Design review of a nanobody against a Eubacteriales 3'-5' exonuclease

Target, a 3'-5' exonuclease from Eubacteriales (possibly a single domain): MKRVYIDFEMNMPNSKSKRAVFNSDIIAIGAVMYDEKTKNIDKFKSLIRPVSNEELYPHIQELTHISSEELKSAPSYEDVMRKFKKWLGIFSDIKGIYTFG

Starting nanobody, numbered sequentially along the chain: QVQLQESGGGLVQAGGSLRLSCVASGRSVSGDMMVWFRQAPGKERKFVAAIFGGLPIYAESVKGRFTISRDNAKNTVHLQMNSLKPEDTAVYYCHSVDFILKKNYWGKGTQVTVSS

Structure prediction before any mutation:
């Protein structure tokens, strides 16, 4: 039985509004598969090139350690999600999909 | 904060079709990963399908038979189930993954029974 944990990083403004977060670019994905029986772990991680031309907010750079330069050379959202789908397809017995808490 | 309500389950003959719906309330779930799981009697809950950012993901056992889709205007996710088999008999659960608030939400489930 396998569990998958997923988290996305976003270029979020320093705003309390959830709607402002809703419009933010996705800049990275991290995922971990944990096999409950074997204790094996498999990981997927990628930067994602932002859709907008908005600069990376300083507080996001500080929190994530991602630079604007790295994001400009990152794969597109479509390419990353294709690779992520392929990675998930390795696992036949996923019990649950969760976010990091 | 988010409440999920499944509907569309029922009894159907093998080879038939059903369309499940999951209506969310409390907030928009258009930014969430939406997932269908199922649990057969005496079995562990298993992944069926997910959708995030327009990307559908399917368990191998349902590829080509089931289609997940999202209607953001109605805050609803659907699972179209075609070519149903007795082994598809289960309670189907809608699940929401909110990456912003770091929370997960479950519906109460809808029964699907496929007779031979």
């Amino acid at each position: 039985m396998k569990r998958v944990y997923i988290d996305f990083e976003m270029n979020m403004p320093n705003s309390k509004s959830k709607r402002a977060v809703f419009n933010s670019d996705i800049i990275a994905i991290g995922a971990v598969m944990y096999d409950e029986k074997t204790k094996n772990i498999d990981k997927f991680k990628s930067l994602i090139r932002p859709v907008s031309n908005e600069e990376l907010y300083p507080h996001i750079q500080e929190l994530t350690h991602i630079s604007s330069e790295e994001l400009k050379s990152a794969p597109s959202y479509e390419d990353v999600m294709r690779k992520f789908k392929k990675w998930l397809g390795i696992f036949s017995d996923i019990k649950g999909i969760y976010t990091f808490g | 904060q988010v409440q999920l309500q499944e509907s569309g389950g029922g009894l159907v003959q093998a080879g038939g079709s059903l369309r499940l719906s999951c209506v969310a309330s409390g907030r928009s779930v258009s930014g969430d990963m939406m997932v269908w799981f199922r649990q057969a009697p005496g079995k562990e809950r298993k992944f069926v399908a997910a959708i995030f950012g327009g990307l559908p993901i399917y368990a191998e056992s349902v590829k080509g038979r089931f289609t997940i889709s999202r209607d953001n205007a109605k805050n609803t996710v659907h699972l179209q189930m075609n070519s149903l088999k007795p082994e598809d008999t289960a309670v189907y659960y809608c699940h929401s993954v909110d990456f912003i608030l770091k929370k997960n939400y479950w519906g109460k489930g809808t029964q699907v029974t496929v007779s031979s």

All structures here were computed, and every statement about binding is a prediction from a modeled interface, not a measurement.

Step 1. The swap p.Leu55Val shortened a CDR2 side chain that lay against Met81 and Lys85 on a target helix. Predicted binding was essentially unchanged, and the starting design remained the current lead. Valine kept Lys85 but no longer reached Met81, suggesting that this particular contact with Met81 contributed little.

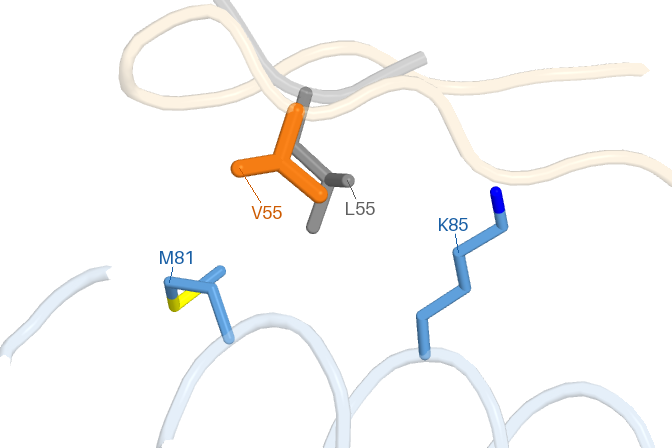
Position 55 with p.Leu55Val near target Met81 and Lys85, showing the old side chain in gray, the new one in orange and target residues in blue. Each close-up shows one of several predicted models, with close polar atoms joined by dashes; the text goes by what most predictions agree on, which may be fewer bonds.

Step 2. In CDR1, p.Arg27Glu reversed the charge of a residue that sat close to the target's positively charged Lys18. The calculation had no real preference, so the swap was not kept. Glutamate only grazed Lys18. It removed a like-charge pairing but formed no salt bridge, perhaps because the two residues met too loosely for charge to matter.

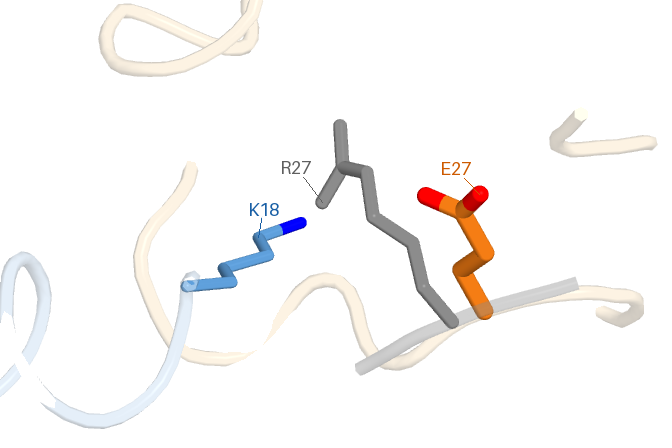
The swap p.Arg27Glu beside target Lys18.

Step 3. With p.Ser30Trp, a large aromatic ring replaced a CDR1 serine that had no consistent contact with the target. This was predicted to impair binding. Tryptophan did settle against the target's helical Phe22, so the contacts alone did not explain the loss. Accommodating its bulk may have cost more than the added packing returned.

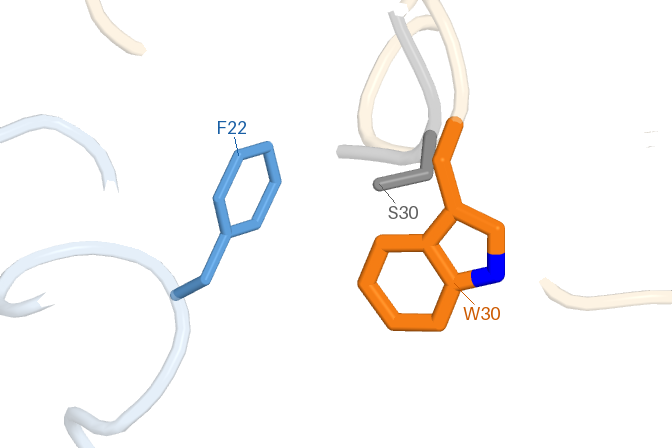
The swap p.Ser30Trp with target Phe22.

Step 4. The pair p.Arg27Asp/p.Leu101Gln altered two binder residues near the target's Lys18: the like-charged arginine in CDR1 and a CDR3 leucine that just brushed it. The calculation disfavored the combination. No reliable binding pose emerged, so new contacts could not be read. The tolerance of glutamate at 27 cast some suspicion on the glutamine, but aspartate is shorter than glutamate, and neither swap was tested alone.

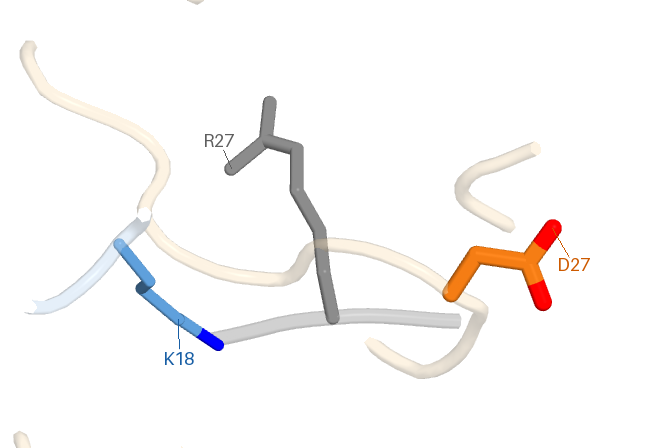
The p.Arg27Asp swap of this pair, with target Lys18.

Step 5. The swap p.Phe99Leu removed a CDR3 ring that rested on the target's strand residues Ile6 and Phe8 and on its loop residue Thr99. Binding was predicted to suffer, and the nanobody could not be placed with confidence. Leucine is hydrophobic too, so the likely shortfall was in size and shape: a broad, flat ring can cover a strand surface that a smaller branched chain cannot.

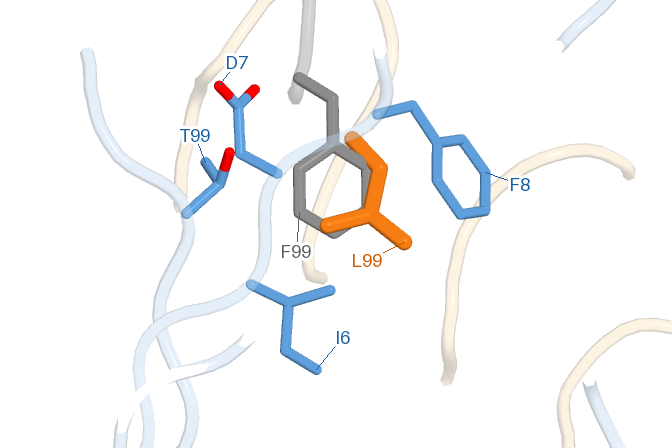
The swap p.Phe99Leu among target Ile6, Asp7, Phe8 and Thr99.

Step 6. In CDR3, p.Lys102Tyr replaced the lysine that formed a salt bridge with Asp7 on a target strand. The result was level with the current lead in the calculation, and lysine stayed. Tyrosine gave up the bridge and lay against the target's Gly101 instead. Either the new packing offset the lost charge pair, or neither interaction counted for much.

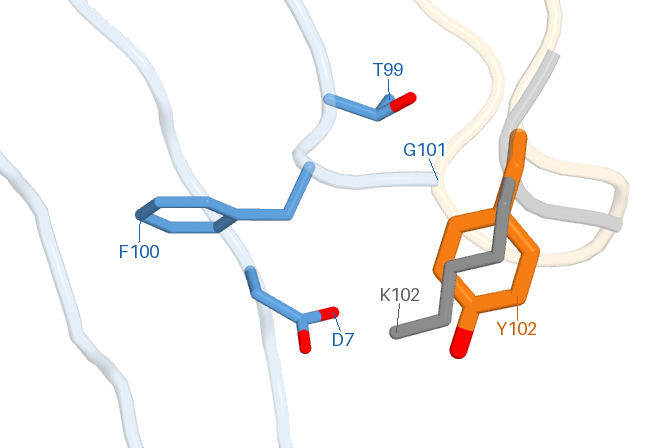
The swap p.Lys102Tyr with target Asp7, Thr99, Phe100 and Gly101.

Step 7. The swap p.Met33Ile changed a CDR1 residue that packed against the target's Ile6. It was predicted to impair binding severely, and the model found no dependable pose. Both side chains are nonpolar and similar in volume, but methionine is long and flexible, whereas isoleucine branches next to the backbone. The site probably needed methionine's reach or its ability to bend around neighbors.

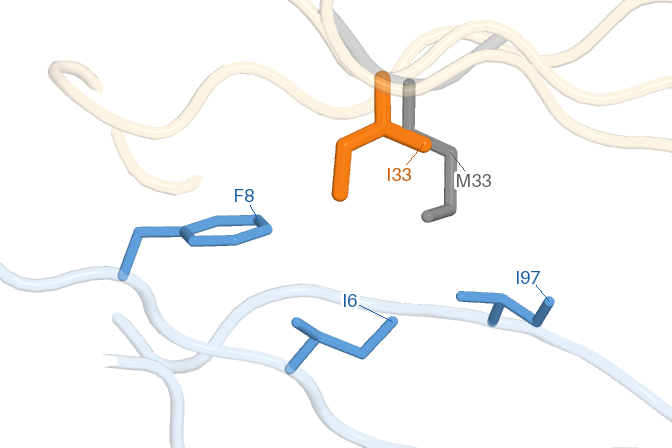
The swap p.Met33Ile near target Ile6, Phe8 and Ile97.

Step 8. Two CDR3 residues grew in p.Val97Leu/p.Ile100Tyr. The binder's Val97 had touched target Thr99, and its Ile100 had touched the target's helical Val21. The pair was predicted to improve binding and became the current lead. Leucine spread across target Ile97, Tyr98 and Thr99, while tyrosine kept Val21 and added Met12. Elsewhere, binder Asn104 gained a hydrogen bond to the backbone of target Thr99, and binder Arg27 was no longer close to Lys18. Fuller packing plausibly explained the gain, though it could not be credited to either swap alone.

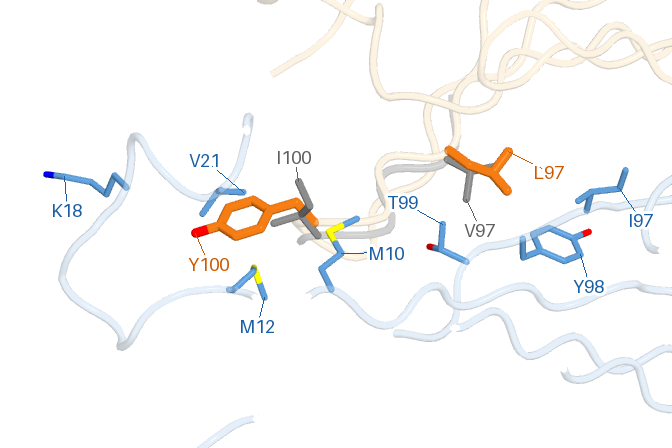
The swaps p.Val97Leu/p.Ile100Tyr with target Met10, Met12, Lys18, Val21, Ile97, Tyr98 and Thr99.

Step 9. The pair p.Ile57Leu/p.Phe99Leu altered a CDR2 residue lying on the target helix at Phe84, Lys85 and Leu88, together with the CDR3 ring on target Ile6, Phe8 and Thr99. The calculation strongly disfavored it. Binder Leu57 lost Phe84, while Leu99 kept the same partners as the ring, though perhaps with a poorer fit. Since p.Phe99Leu had already been unfavorable in the starting design, the penalty could not simply be assigned to position 57.

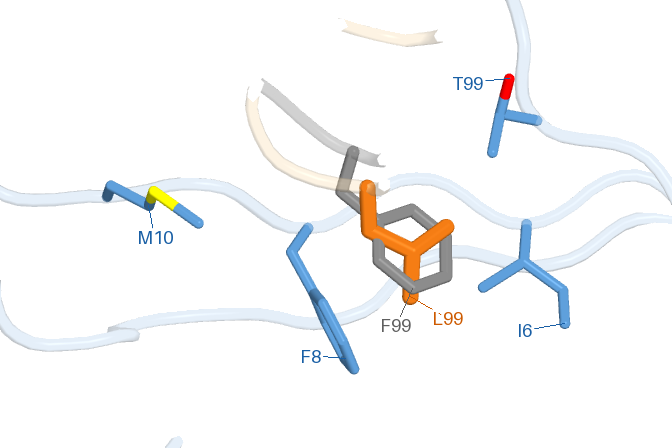
The p.Phe99Leu swap of this pair, with target Ile6, Phe8, Met10 and Thr99.

Step 10. With p.Leu97Tyr, an aromatic residue replaced the CDR3 leucine that spanned target Ile97, Tyr98 and Thr99. Predicted binding fell sharply, and no trustworthy pose remained. A space that had accepted valine and leucine was probably too tight for a rigid ring, or offered no partner for its hydroxyl.

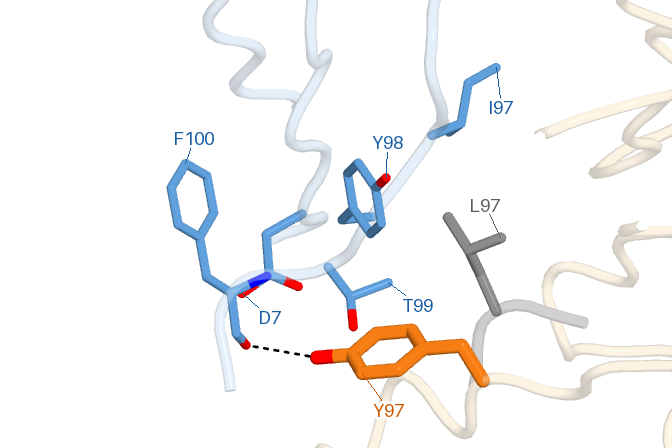
The swap p.Leu97Tyr with target Asp7, Ile97, Tyr98, Thr99 and Phe100.

Step 11. In p.Phe52Pro/p.Leu97Val, proline replaced a CDR2 ring that contacted target Phe8 and Met81, and the leucine on target Ile97, Tyr98 and Thr99 reverted to valine. This was heavily disfavored by the calculation, which left the binding pose uncertain. Valine had supported a pose in the starting design, making proline the likelier cause, since it has little reach and constrains the backbone. The reversion may also have contributed.

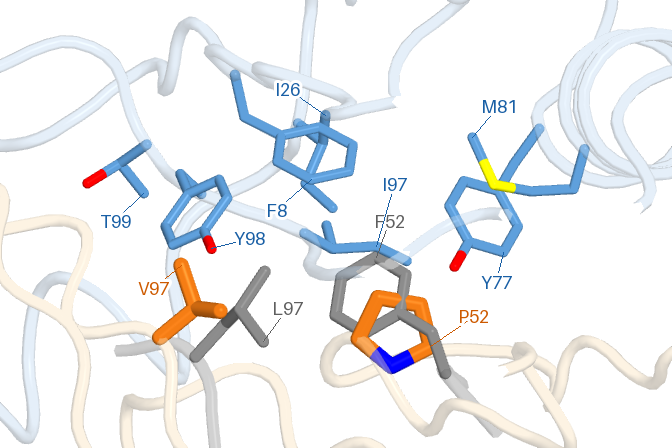
The swaps p.Phe52Pro/p.Leu97Val with target Phe8, Ile26, Tyr77, Met81, Ile97, Tyr98 and Thr99.

Step 12. The swap p.Asn104Ser shortened a CDR3 residue that lay against target Tyr98 and hydrogen-bonded to the backbone of target Thr99. It was predicted to impair binding. Serine made no lasting contact, and the binder's framework Arg45 also lost its hydrogen bonds to target Tyr98 and the Lys95 backbone. Serine was apparently too short to stand in for the amide, and the neighboring contacts may have loosened as a result.

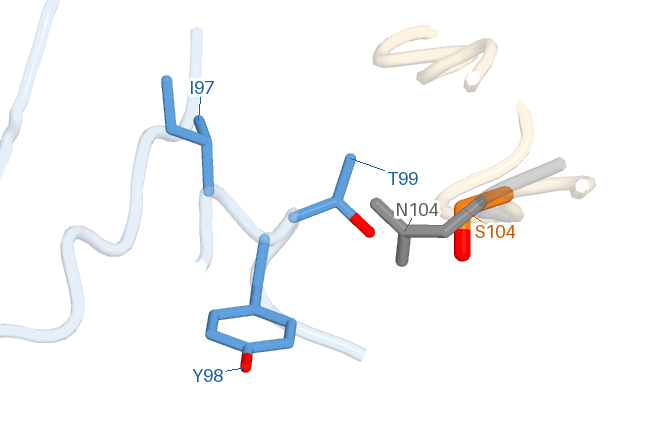
The swap p.Asn104Ser beside target Ile97, Tyr98 and Thr99.

Step 13. At the same binder position, p.Asn104Thr put a branched, hydroxyl-bearing side chain in place of the amide that engaged target Tyr98 and the Thr99 backbone. The calculation preferred the current lead. Threonine made only glancing contact with target Thr99, and binder Arg45 lost its hydrogen bond to Tyr98. Together with the serine result, this suggested that polarity was not enough and that asparagine's length and geometry mattered.

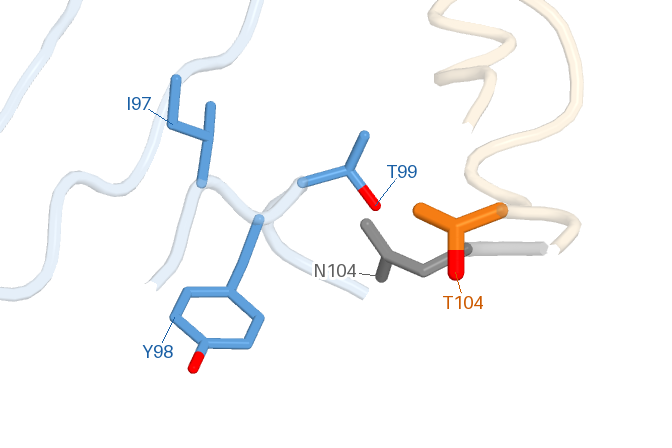
The swap p.Asn104Thr beside target Ile97, Tyr98 and Thr99.

Step 14. The pair p.Leu97Lys/p.Phe99Tyr added a charge to the binder position facing target Ile97, Tyr98 and Thr99, and a hydroxyl to the ring on target Ile6, Phe8 and Thr99. A large loss of binding was predicted, with no credible pose. Burying polar groups without partners is costly, particularly for a charged lysine, and that may have been the problem. The effect of tyrosine alone remained unknown.

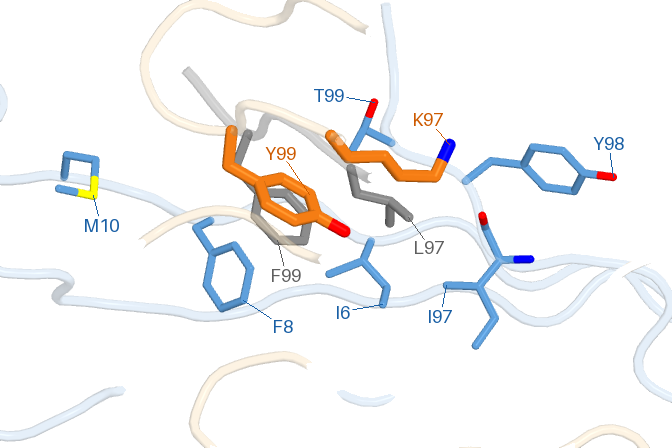
The swaps p.Leu97Lys/p.Phe99Tyr with target Ile6, Phe8, Met10, Ile97, Tyr98 and Thr99.

Step 15. In CDR2, p.Ile57Ser placed a small polar residue where isoleucine had packed against Phe84, Lys85 and Leu88 of the target helix. The swap was predicted to impair binding greatly. Serine lost Phe84 and scarcely reached the other two. This single change pointed to a need for nonpolar bulk against the helix, whose lysine also offers a hydrocarbon stretch for packing.

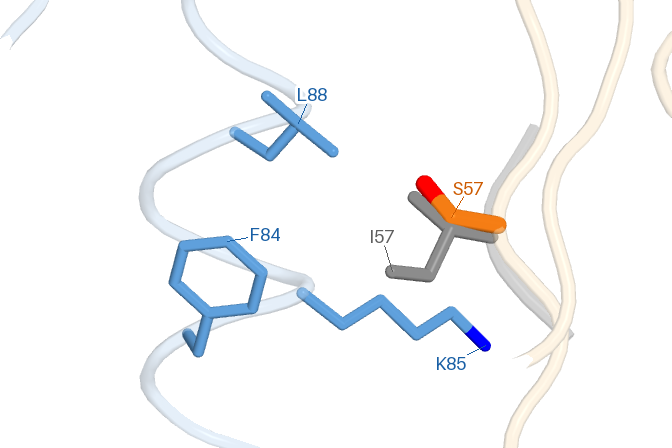
The swap p.Ile57Ser with target Phe84, Lys85 and Leu88.

Step 16. The swap p.Phe52Ile exchanged the CDR2 ring contacting the target's strand residue Phe8 and helix residue Met81 for a branched aliphatic chain. The calculation favored it, and it was carried into the current lead. Isoleucine kept both partners, binder Met33 gained contact with target Ile97, and framework Glu44 was no longer near the like-charged target Glu36. A more compact hydrophobic residue may have let the surrounding surface seat more closely.

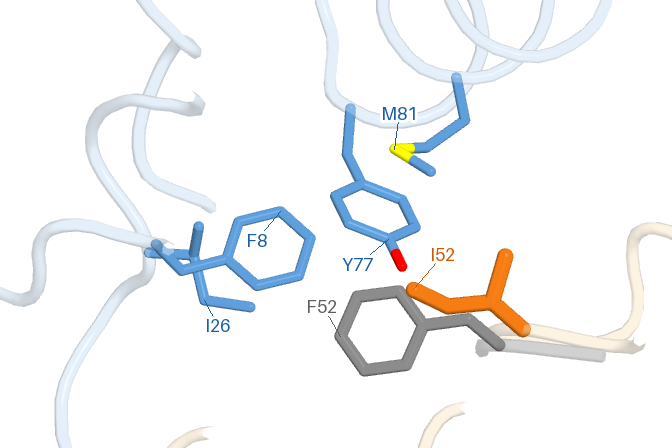
The swap p.Phe52Ile with target Phe8, Ile26, Tyr77 and Met81.

Step 17. With p.Phe99Gln/p.Asn104Tyr, the binder's ring on target Ile6, Phe8 and Thr99 became an amide, while its amide at target Tyr98 and the Thr99 backbone became a ring. Binding was predicted to be much weaker, and the pose could not be established. Either swap could have been responsible, since one put a polar group on a largely hydrophobic patch and the other removed a well-placed hydrogen-bonding group.

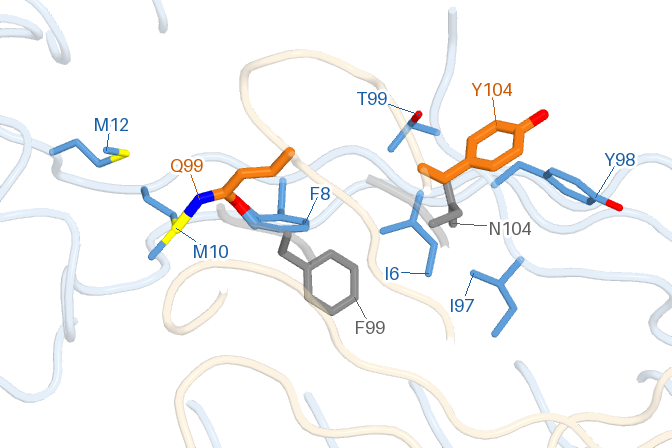
The swaps p.Phe99Gln/p.Asn104Tyr with target Ile6, Phe8, Met10, Met12, Ile97, Tyr98 and Thr99.

Step 18. The pair p.His95Leu/p.Phe99Ile replaced a CDR3 histidine that hydrogen-bonded to the backbone of target Ile97, along with the ring on target Ile6, Phe8 and Thr99. It was strongly disfavored by the calculation. Binder Leu95 had no consistent contact, and Ile99 kept Phe8 but traded its other partners for target Ile26, which binder Tyr100 also touched. Binder Arg45 lost its hydrogen bonds, and Lys102 left target Phe100. The pattern suggested a shifted CDR3, without showing which swap drove it.

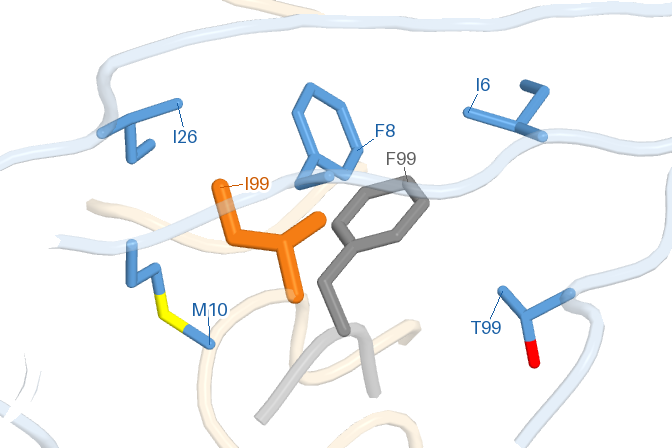
The p.Phe99Ile swap of this pair, with target Ile6, Phe8, Met10, Ile26 and Thr99.

The best design overall came from step 16 and carried p.Phe52Ile/p.Val97Leu/p.Ile100Tyr. It was predicted to bind far better than the starting nanobody, although its modeled interface was only moderately confident.

Final nanobody: QVQLQESGGGLVQAGGSLRLSCVASGRSVSGDMMVWFRQAPGKERKFVAAIIGGLPIYAESVKGRFTISRDNAKNTVHLQMNSLKPEDTAVYYCHSLDFYLKKNYWGKGTQVTVSS

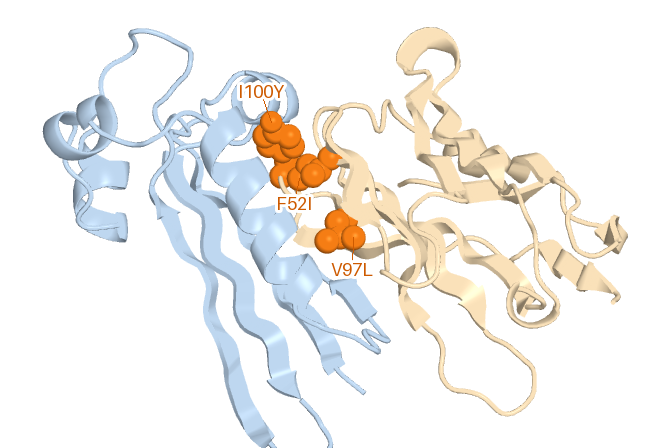
The whole final complex, with the target in pale blue, the binder in pale orange and side chains that differ from the start as orange spheres.

Against this target, the predictions favored closely fitted hydrophobic side chains over Ile6, Phe8 and the stretch from Ile97 to Thr99. On the binder, that meant flexible methionine at 33, phenylalanine at 99 and compact isoleucine at 52, which also reached target Met81. Leucine at 97 and tyrosine at 100 were favored as a pair, with the tyrosine lying on target Met10 and Val21 in the final model. Binder position 57 needed nonpolar bulk against the target helix at Lys85 and Leu88.

The favored design also engaged the target's exposed backbone. Binder Asn104 hydrogen-bonded to Thr99, His95 to Ile97, Arg45 to Lys95 and Phe47 to Ile94, with Asn104 the best supported by single swaps. Framework Phe37 covered target Lys95 to Ile97, and binder Glu44 and Lys46 formed salt bridges with target Lys95 and Asp93, but these residues were never varied. Binder positions 27, 55 and 102 each tolerated a substitution with no predicted gain.

The predictions argued against tryptophan at binder position 30, isoleucine at 33, serine at 57, tyrosine at 97, leucine at 99, and serine or threonine at 104. Proline at 52, lysine at 97 and leucine at 95 appeared only in disfavored pairs and remained suspect. Overall, the calculation favored side chains matched in shape to each hydrophobic patch, with the backbone hydrogen bonds left intact.